# Reading a nanobody interface on the ribonuclease P protein

The starting design is a 123-residue nanobody that sits against the protein component of ribonuclease P from Bacteroidales, using all three CDR loops and part of its framework. None of these binders has been made or tested; all structures and binding effects are predictions.

Target sequence: MVNKRYSLSKEERLSWKRYIDQLFAEGQSFVAFPLRVVYLPLEEQMQAPVSILISVSKKKFKRAVKRNLIKRQVREAYRVRKYDLIDPLTEKDKRMLVAFLYLDKEIHPFSDIEKAMTKALNILRDKA

Starting design: EVQLLESGGGEVQPGGSLRLSCAASGFTISSNFMSWYRQAPGKQREWVSTINKRGNTAYAESVKGRFTISRDNAKNTLYLQMSSLRAEDTAVYYCARLEFDISILDADFKEVWGQGTLVTVKP

Structure prediction before any mutation:
Amino acid sequence: MVNKRYSLSKEERLSWKRYIDQLFAEGQSFVAFPLRVVYLPLEEQMQAPVSILISVSKKKFKRAVKRNLIKRQVREAYRVRKYDLIDPLTEKDKRMLVAFLYLDKEIHPFSDIEKAMTKALNILRDKA
Amino acid sequence: EVQLLESGGGEVQPGGSLRLSCAASGFTISSNFMSWYRQAPGKQREWVSTINKRGNTAYAESVKGRFTISRDNAKNTLYLQMSSLRAEDTAVYYCARLEFDISILDADFKEVWGQGTLVTVKP
């Protein structure tokens, strides 16, 4: 019996520059407001089925405290629902790079982020 | 100086067609994510379509099969061919460039917009 982990491991964090460059050169995107989602399905070359990056504009939010708050909210919304995407990808033996870009210059309540993330993960599952 | 100049909007009857253009200067459209967005009166801005650097396209569900995004790299111009237009397509249409400044420590991005072009589909 396998227990699912809801923490984000190092392999689930998109930090390798070559993958980031590939994502933004070849990826597709859509909007689940207030998130813009950039994604790229990959062949079997990653240890984790999904690796994510979260970005908040420094030009829109000059204070790091606000940017870190937004990043934590987006990360939390992803973390608790991530198996909605991970499970279908794992079953199909597929991999995906994903970036979540926060579009708005206002801080949204967490409920808005949850709704956006749920929509985003449903769309991403359909692209698997 | 980066500029995006939309044109081609106007009035059209339901079922009609229009082709929107977005002339870009100050950058190369083929090296960027380029998008069309629209904003109907009283509504939030809605994503319509994107073309990525490789030329791959994506569409909002509401416009699939009716709208086609394309570009002419020699003219540095983005297009949106709209067909089978409906009253709900009435909006100001915006051309947008997604600008990435990606850093592992503190990744950044912004969207750069044109002024928009009005499309009105008569009831």
């Amino acid at each position: 019996m396998v227990n699912k982990r809801y923490s984000l491991s190092k392999e689930e964090r998109l930090s390798w520059k070559r993958y980031i460059d590939q994502l933004f050169a070849e990826g597709q995107s859509f909007v689940a407001f207030p998130l813009r989602v950039v994604y790229l399905p990959l062949e079997e070359q990653m240890q984790a089925p999904v690796s994510i990056l979260i970005s908040v504009s420094k030009k829109k939010f000059k204070r790091a405290v606000k940017r870190n708050l937004i990043k934590r909210q987006v990360r939390e919304a992803y973390r608790v629902r991530k198996y909605d995407l991970i499970d279908p990808l794992t079953e199909k033996d597929k991999r995906m790079l994903v970036a979540f870009l926060y579009l708005d210059k206002e801080i949204h309540p967490f409920s808005d982020i949850e709704k956006a993330m749920t929509k985003a993960l449903n769309i991403l599952r359909d692209k698997a | 100086e980066v500029q995006l100049l939309e044109s081609g909007g106007g009035e059209v009857q339901p079922g009609g067609s229009l082709r929107l253009s977005c002339a870009a200067s100050g950058f190369t459209i083929s090296s960027n994510f380029m998008s069309w967005y629209r904003q109907a009166p009283g509504k939030q801005r809605e994503w319509v379509s994107t073309i990525n650097k490789r030329g791959n396209t994506a569409y909002a569900e509401s416009v699939k099969g009716r709208f086609t995004i394309s570009r002419d790299n020699a003219k540095n111009t983005l297009y949106l061919q709209m067909s089978s237009l409906r009253a709900e397509d009435t909006a100001v249409y915006y051309c947008a460039r997604l600008e990435f400044d990606i850093s592992i420590l503190d990744a950044d991005f912004k969207e750069v917009w044109g002024q928009g072009t009005l499309v009105t589909v008569k009831p």

Numbering is sequential along each chain, with no antibody scheme. The binder's F33 rests on target F24, S29 and V38, while its S35 and Y37 hydrogen-bond to target R36. CDR2 lies beside target A25 to G27. CDR3 reaches the target's hydrophobic I20, F24 and L101 and several basic residues, including K58.

Each trial makes substitutions in the template, meaning the best design so far, and is compared with it.

## Trial 1

How does a variant with N to V at position 56 and E to P at position 111 stack up against the template?

Prediction: Behind it on binding.

In the template, N56 in CDR2 grazes target E26 and Q28, and E111 in CDR3 forms a salt bridge with target R36. Proline removes that charge and restricts the backbone, but the variant cannot be placed reliably, and neither substitution can be singled out.

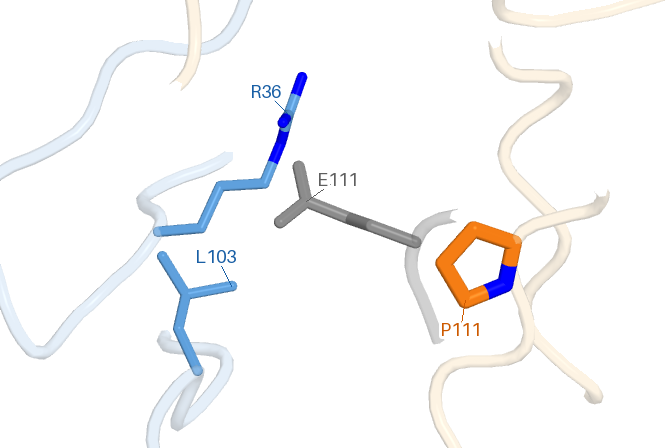
E to P at position 111 near target R36 and L103, with the old side chain gray, the new one orange and target residues blue. Only one of the repeated predictions is pictured each time, with dashes for its possible hydrogen bonds; a bond that most other predictions lack is treated as absent in the text.

## Trial 2

How would you describe the impact of N to L at position 52 on binding?

Prediction: Negative, most likely.

N52 in CDR2 hydrogen-bonds to the backbone of target E26 and G27. Leucine is similar in size, but its side chain cannot make these bonds. That is a plausible cause, although the variant's pose is uncertain.

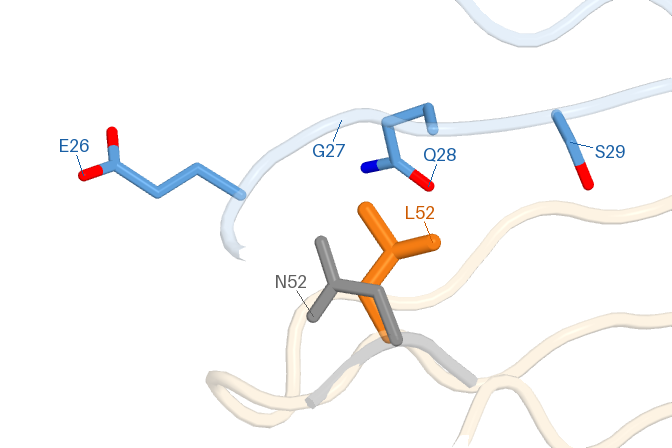
N to L at position 52, overlaid on the earlier design's pose, near target E26 to S29.

## Trial 3

Is A to V at position 107 bad news for binding?

Prediction: No, good news: computed binding rises sharply.

A107 in CDR3 makes a backbone hydrogen bond to target S55. Valine keeps it and also reaches target I20, F24 and L53, probably filling a hydrophobic space that alanine leaves open. Elsewhere, the binder's K53 gains a hydrogen bond to the backbone of target F24. This variant becomes the template.

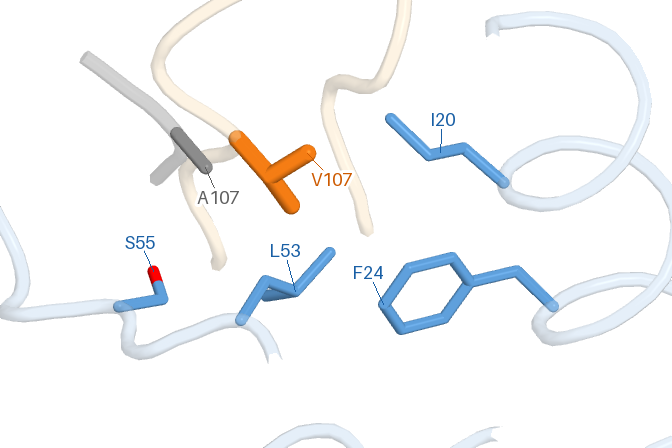
A to V at position 107, with target I20, F24, L53 and S55.

## Trial 4

Does L to W at position 105 damage the interface?

Prediction: Yes, binding likely suffers.

Neither side chain at this CDR3 position holds a lasting contact with the target. The binder's N52 and I102 lose their packing against target G27 and D21, respectively. The bulky ring may act indirectly, but the contacts give no clear explanation.

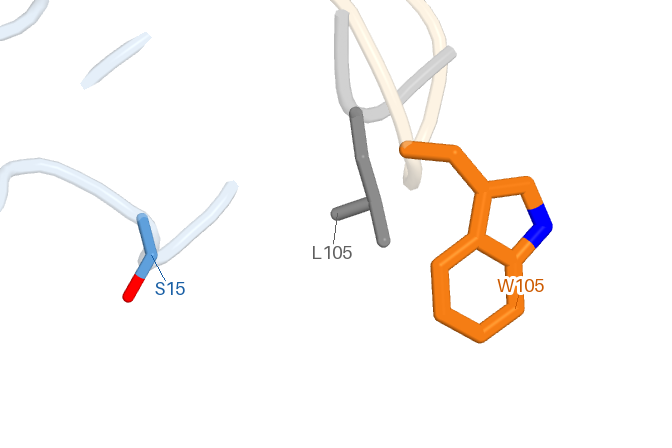
L to W at position 105, near target S15.

## Trial 5

Does A to T at position 58 give a tighter or a looser binder than the template?

Prediction: Much tighter.

A58 in CDR2 only brushes target S29. Threonine sits against target Q28 and S29 and hydrogen-bonds to the S29 backbone. A small side chain with a hydroxyl seems well suited to this strand. This variant becomes the template.

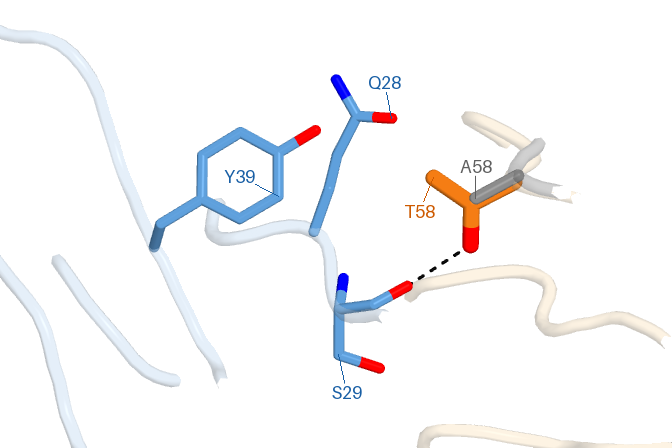
A to T at position 58, with target Q28, S29 and Y39.

## Trial 6

Does S to R at position 31 leave binding unchanged?

Prediction: Yes, essentially unchanged.

Neither serine nor arginine engages the target consistently from this CDR1 position, which probably explains why the added length and charge matter little. The template keeps serine.

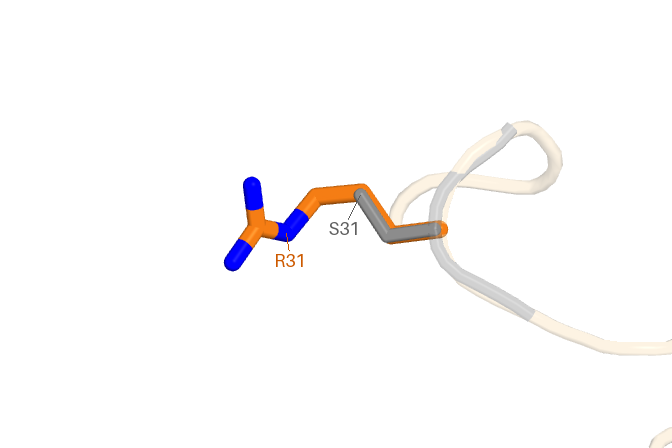
S to R at position 31, with no target residue near enough to draw.

## Trial 7

How does F to D at position 109 compare with the template on binding?

Prediction: It falls behind.

F109 in CDR3 lies against target S55, V56, S57 and L101, with a backbone hydrogen bond to S57. Aspartate keeps only the L101 contact and adds salt bridges to target R36 and K60, while the binder's S35 and T50 lose their hydrogen bonds to R36. The new charge pairs apparently cannot replace a hydrophobic side chain.

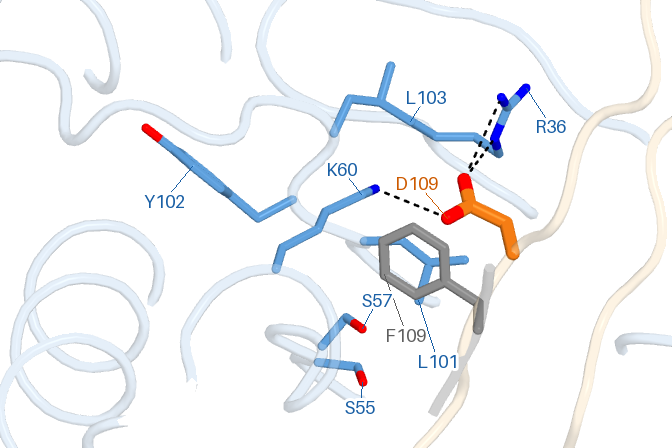
F to D at position 109, with target residues including R36, S57, K60 and L101.

## Trial 8

What is the impact on binding of F to V at position 33 together with D to Y at position 108?

Prediction: Strongly negative, most likely.

F33 in CDR1 covers target G27, Q28, S29 and V38. D108 in CDR3 leans on target K58 and hydrogen-bonds to its backbone. The pair shrinks one side chain and replaces the other's charge with a ring. No dependable pose emerges, and either substitution could be responsible.

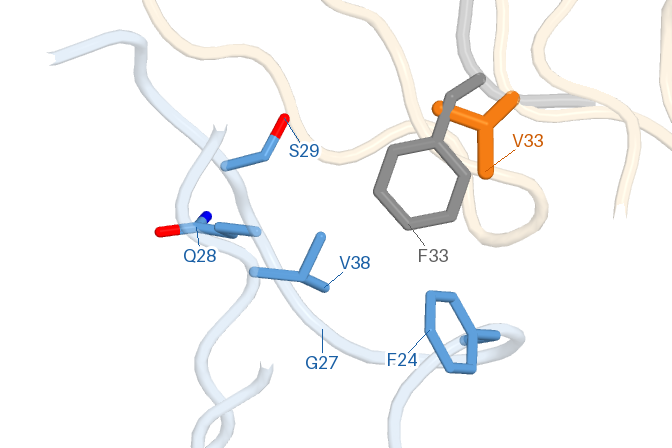
F to V at position 33, with target F24, G27, Q28, S29 and V38.

## Trial 9

Is D to L at position 108 bad news for binding?

Prediction: Yes, modelled binding suffers.

Leucine gives up both of aspartate's contacts with target K58. Salt bridges from the binder's D106 to target K58 and from its E111 to target K60 also disappear. D108 may therefore help hold CDR3 against this basic loop.

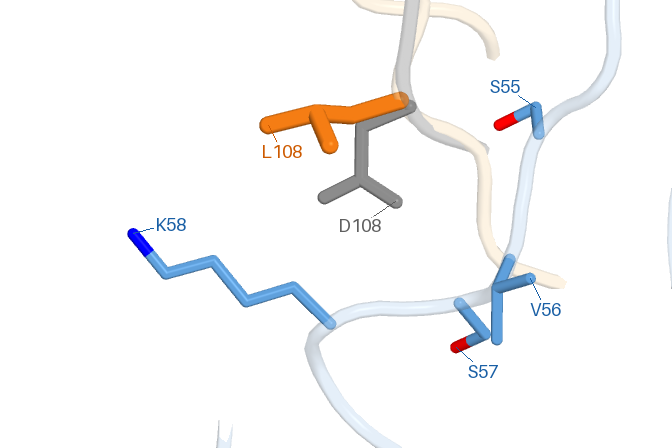
D to L at position 108, beside target S55 to K58.

## Trial 10

Would F to S at position 109 harm the interface?

Prediction: Yes, binding likely weakens.

Serine hydrogen-bonds to target R36 but loses the ring's packing on target S55 to S57 and L101. As with aspartate, the binder's S35 and T50 let go of R36. A small polar residue again seems a poor replacement.

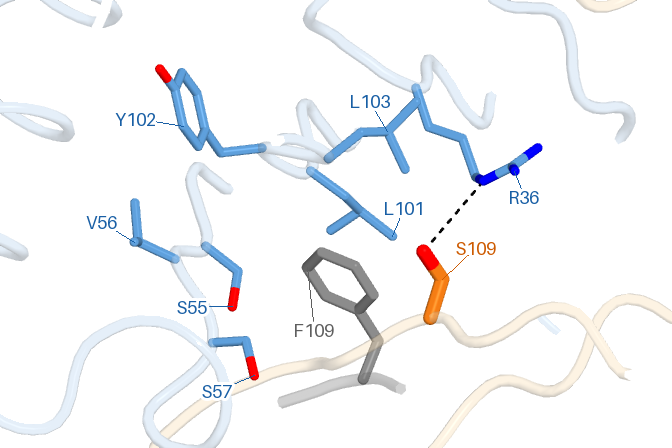
F to S at position 109, with target residues including R36, S55, S57 and L101.

## Trial 11

With K to R at position 53 and F to H at position 109, is binding tighter or looser?

Prediction: Looser.

In CDR2, arginine keeps lysine's hydrogen bond to the backbone of target F24. Histidine retains phenylalanine's contacts and adds hydrogen bonds to target S55 and the Y102 backbone, though packing on target D21 and Q28 is reduced elsewhere. Burying a more polar ring may carry a cost, but the contacts do not settle which substitution matters.

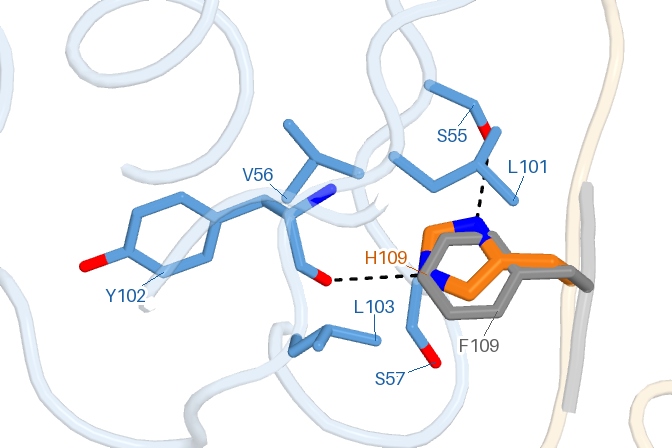
F to H at position 109, with target S55 to S57 and L101 to L103.

## Trial 12

Does F to L at position 109 leave binding unchanged?

Prediction: Yes, about the same.

Leucine only skims target R36, L101 and L103, so the contacts do not explain why it matches phenylalanine. Set beside aspartate and serine, it suggests that hydrophobic bulk matters more than the ring itself. The template keeps F109.

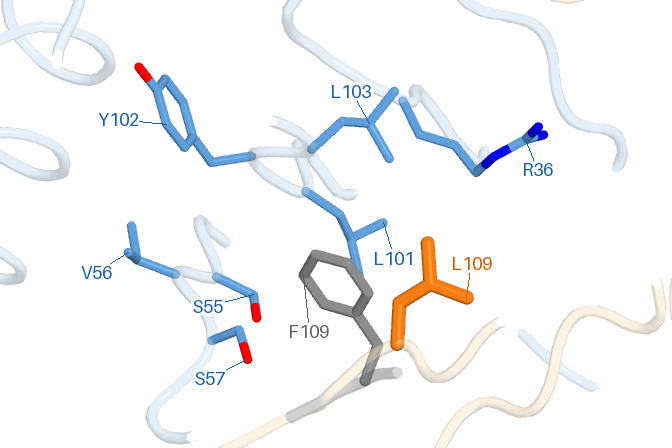
F to L at position 109, with target residues including R36, L101 and L103.

## Trial 13

How does a variant with F to I at position 100 and I to G at position 104 stack up?

Prediction: Ahead of the template on binding.

Both positions lie in CDR3. Isoleucine at 100 keeps the contact with target F24 but loses L101. Glycine at 104 just reaches target K17, where isoleucine has no stable partner. The binder's L105 now settles on target S15, W16 and K17, perhaps because the loop can bend differently. Neither substitution is tested alone, and both enter the template.

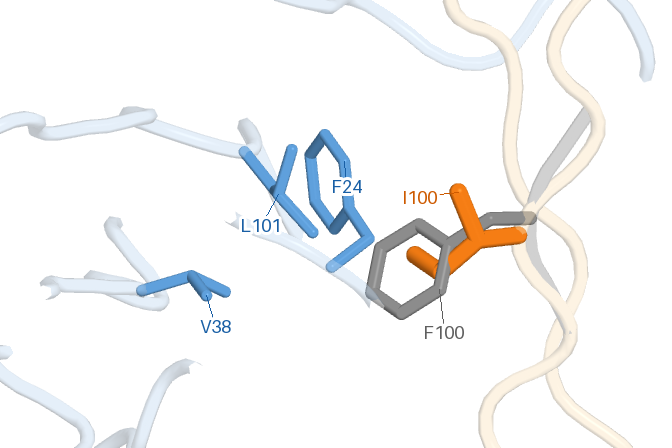
F to I at position 100, with target F24, V38 and L101.

## Trial 14

How would you describe the effect of T to S at position 58 on binding?

Prediction: Negligible, most likely.

Serine loses threonine's packing on target Q28 and S29 but keeps the hydrogen bond to the S29 backbone. This points to the hydroxyl, which alanine lacks, as the useful feature. The template keeps threonine.

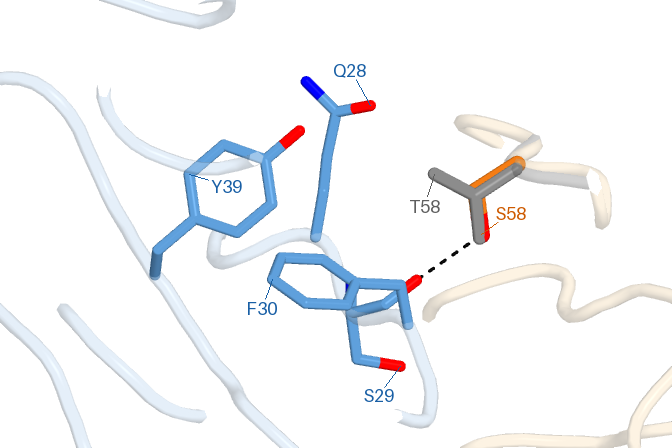
T to S at position 58, with target Q28, S29, F30 and Y39.

## Trial 15

Is R to G at position 54, combined with E to R at position 111, bad news for binding?

Prediction: Yes, computed binding drops steeply.

In the template, R54 in CDR2 forms a salt bridge with target E26, and E111 forms one with target K60. The substitutions remove both pairings and put a positive charge near a basic surface. Repulsion is plausible, but the variant has no trustworthy pose and the two effects cannot be separated.

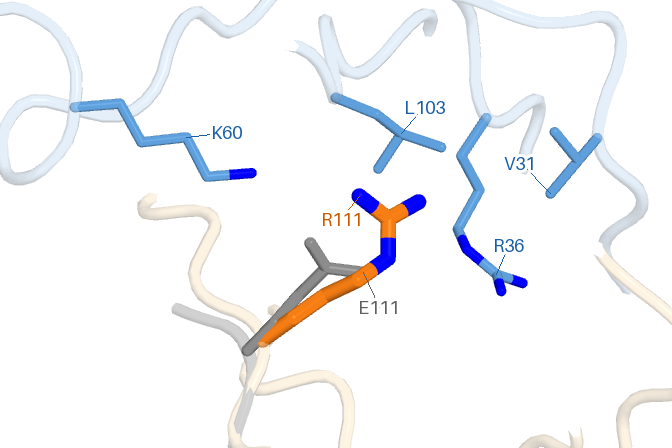
E to R at position 111, overlaid on the earlier design's pose, near target V31, R36, K60 and L103.

## Trial 16

Do F to L at position 33 and F to V at position 109 together damage the interface?

Prediction: Yes, binding likely suffers badly.

F33 presses on target F24, G27, S29 and V38, which leucine hardly reaches. Valine at 109 keeps target S55 and L101, trades V56 and S57 for F24, and moves its backbone hydrogen bond from S57 to S55. Losing both rings may leave the interface underfilled, though each one's share is unknown.

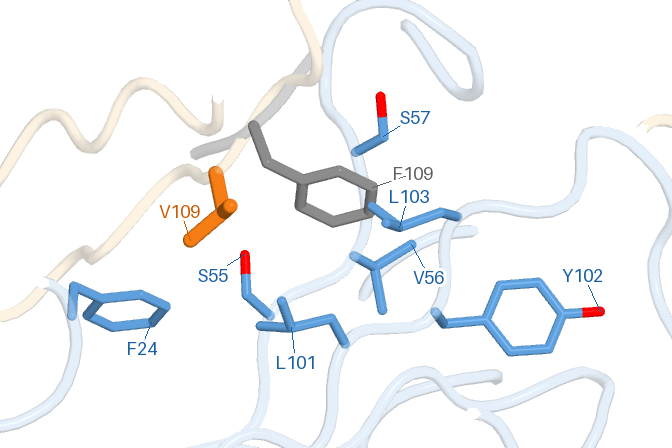
F to V at position 109, with target residues including F24, S55, S57 and L101.

## Trial 17

Does K to Q at position 53 make a tighter or a looser binder?

Prediction: Neither; expected affinity roughly matches the template's.

Lysine rests against target F24, whereas glutamine hydrogen-bonds to that residue's backbone. The positive charge appears dispensable at this CDR2 position. The template keeps lysine.

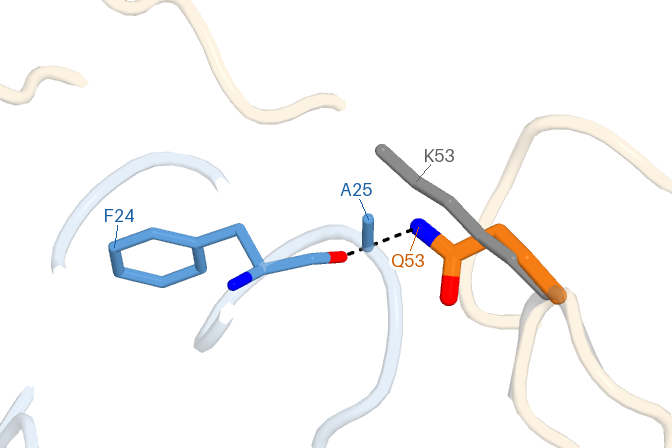
K to Q at position 53, with target F24 and A25.

## The final design and what the target wants

The best design comes from trial 13 and is predicted to bind far better than the start. It carries A to T at position 58, F to I at position 100, I to G at position 104 and A to V at position 107.

Final design: EVQLLESGGGEVQPGGSLRLSCAASGFTISSNFMSWYRQAPGKQREWVSTINKRGNTTYAESVKGRFTISRDNAKNTLYLQMSSLRAEDTAVYYCARLEIDISGLDVDFKEVWGQGTLVTVKP

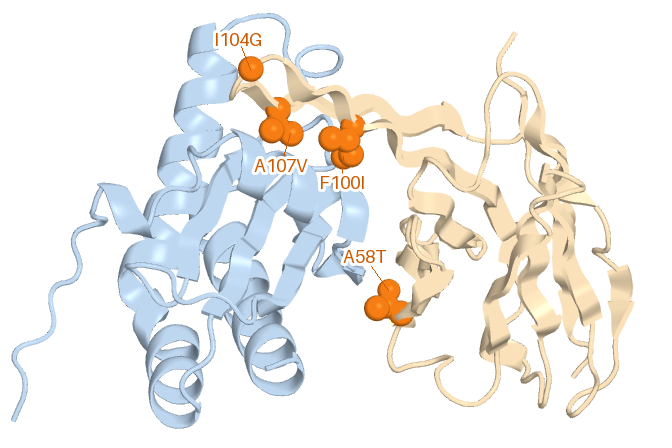
The final complex, with the target pale blue, the binder pale orange and side chains that differ from the start as orange spheres.

The predictions favor a binder with valine at 107 against the target's hydrophobic patch around F24 and L53, and a sizeable hydrophobic residue, phenylalanine or leucine, at 109. Along the target backbone from E26 to S29, they favor hydrogen-bonding side chains: asparagine at 52 and threonine or serine at 58. Aspartate at 108 suits the target's K58 loop, and the binder's I100 and G104 are favored as a pair.

The predictions also support keeping the binder's F33, R54 and E111, although that evidence comes only from paired substitutions. Positions 31 and 53 appear more tolerant. The substitutions to avoid are leucine at 52 or 108, tryptophan at 105, and small polar or acidic residues at 109, even when these offer new hydrogen bonds or salt bridges.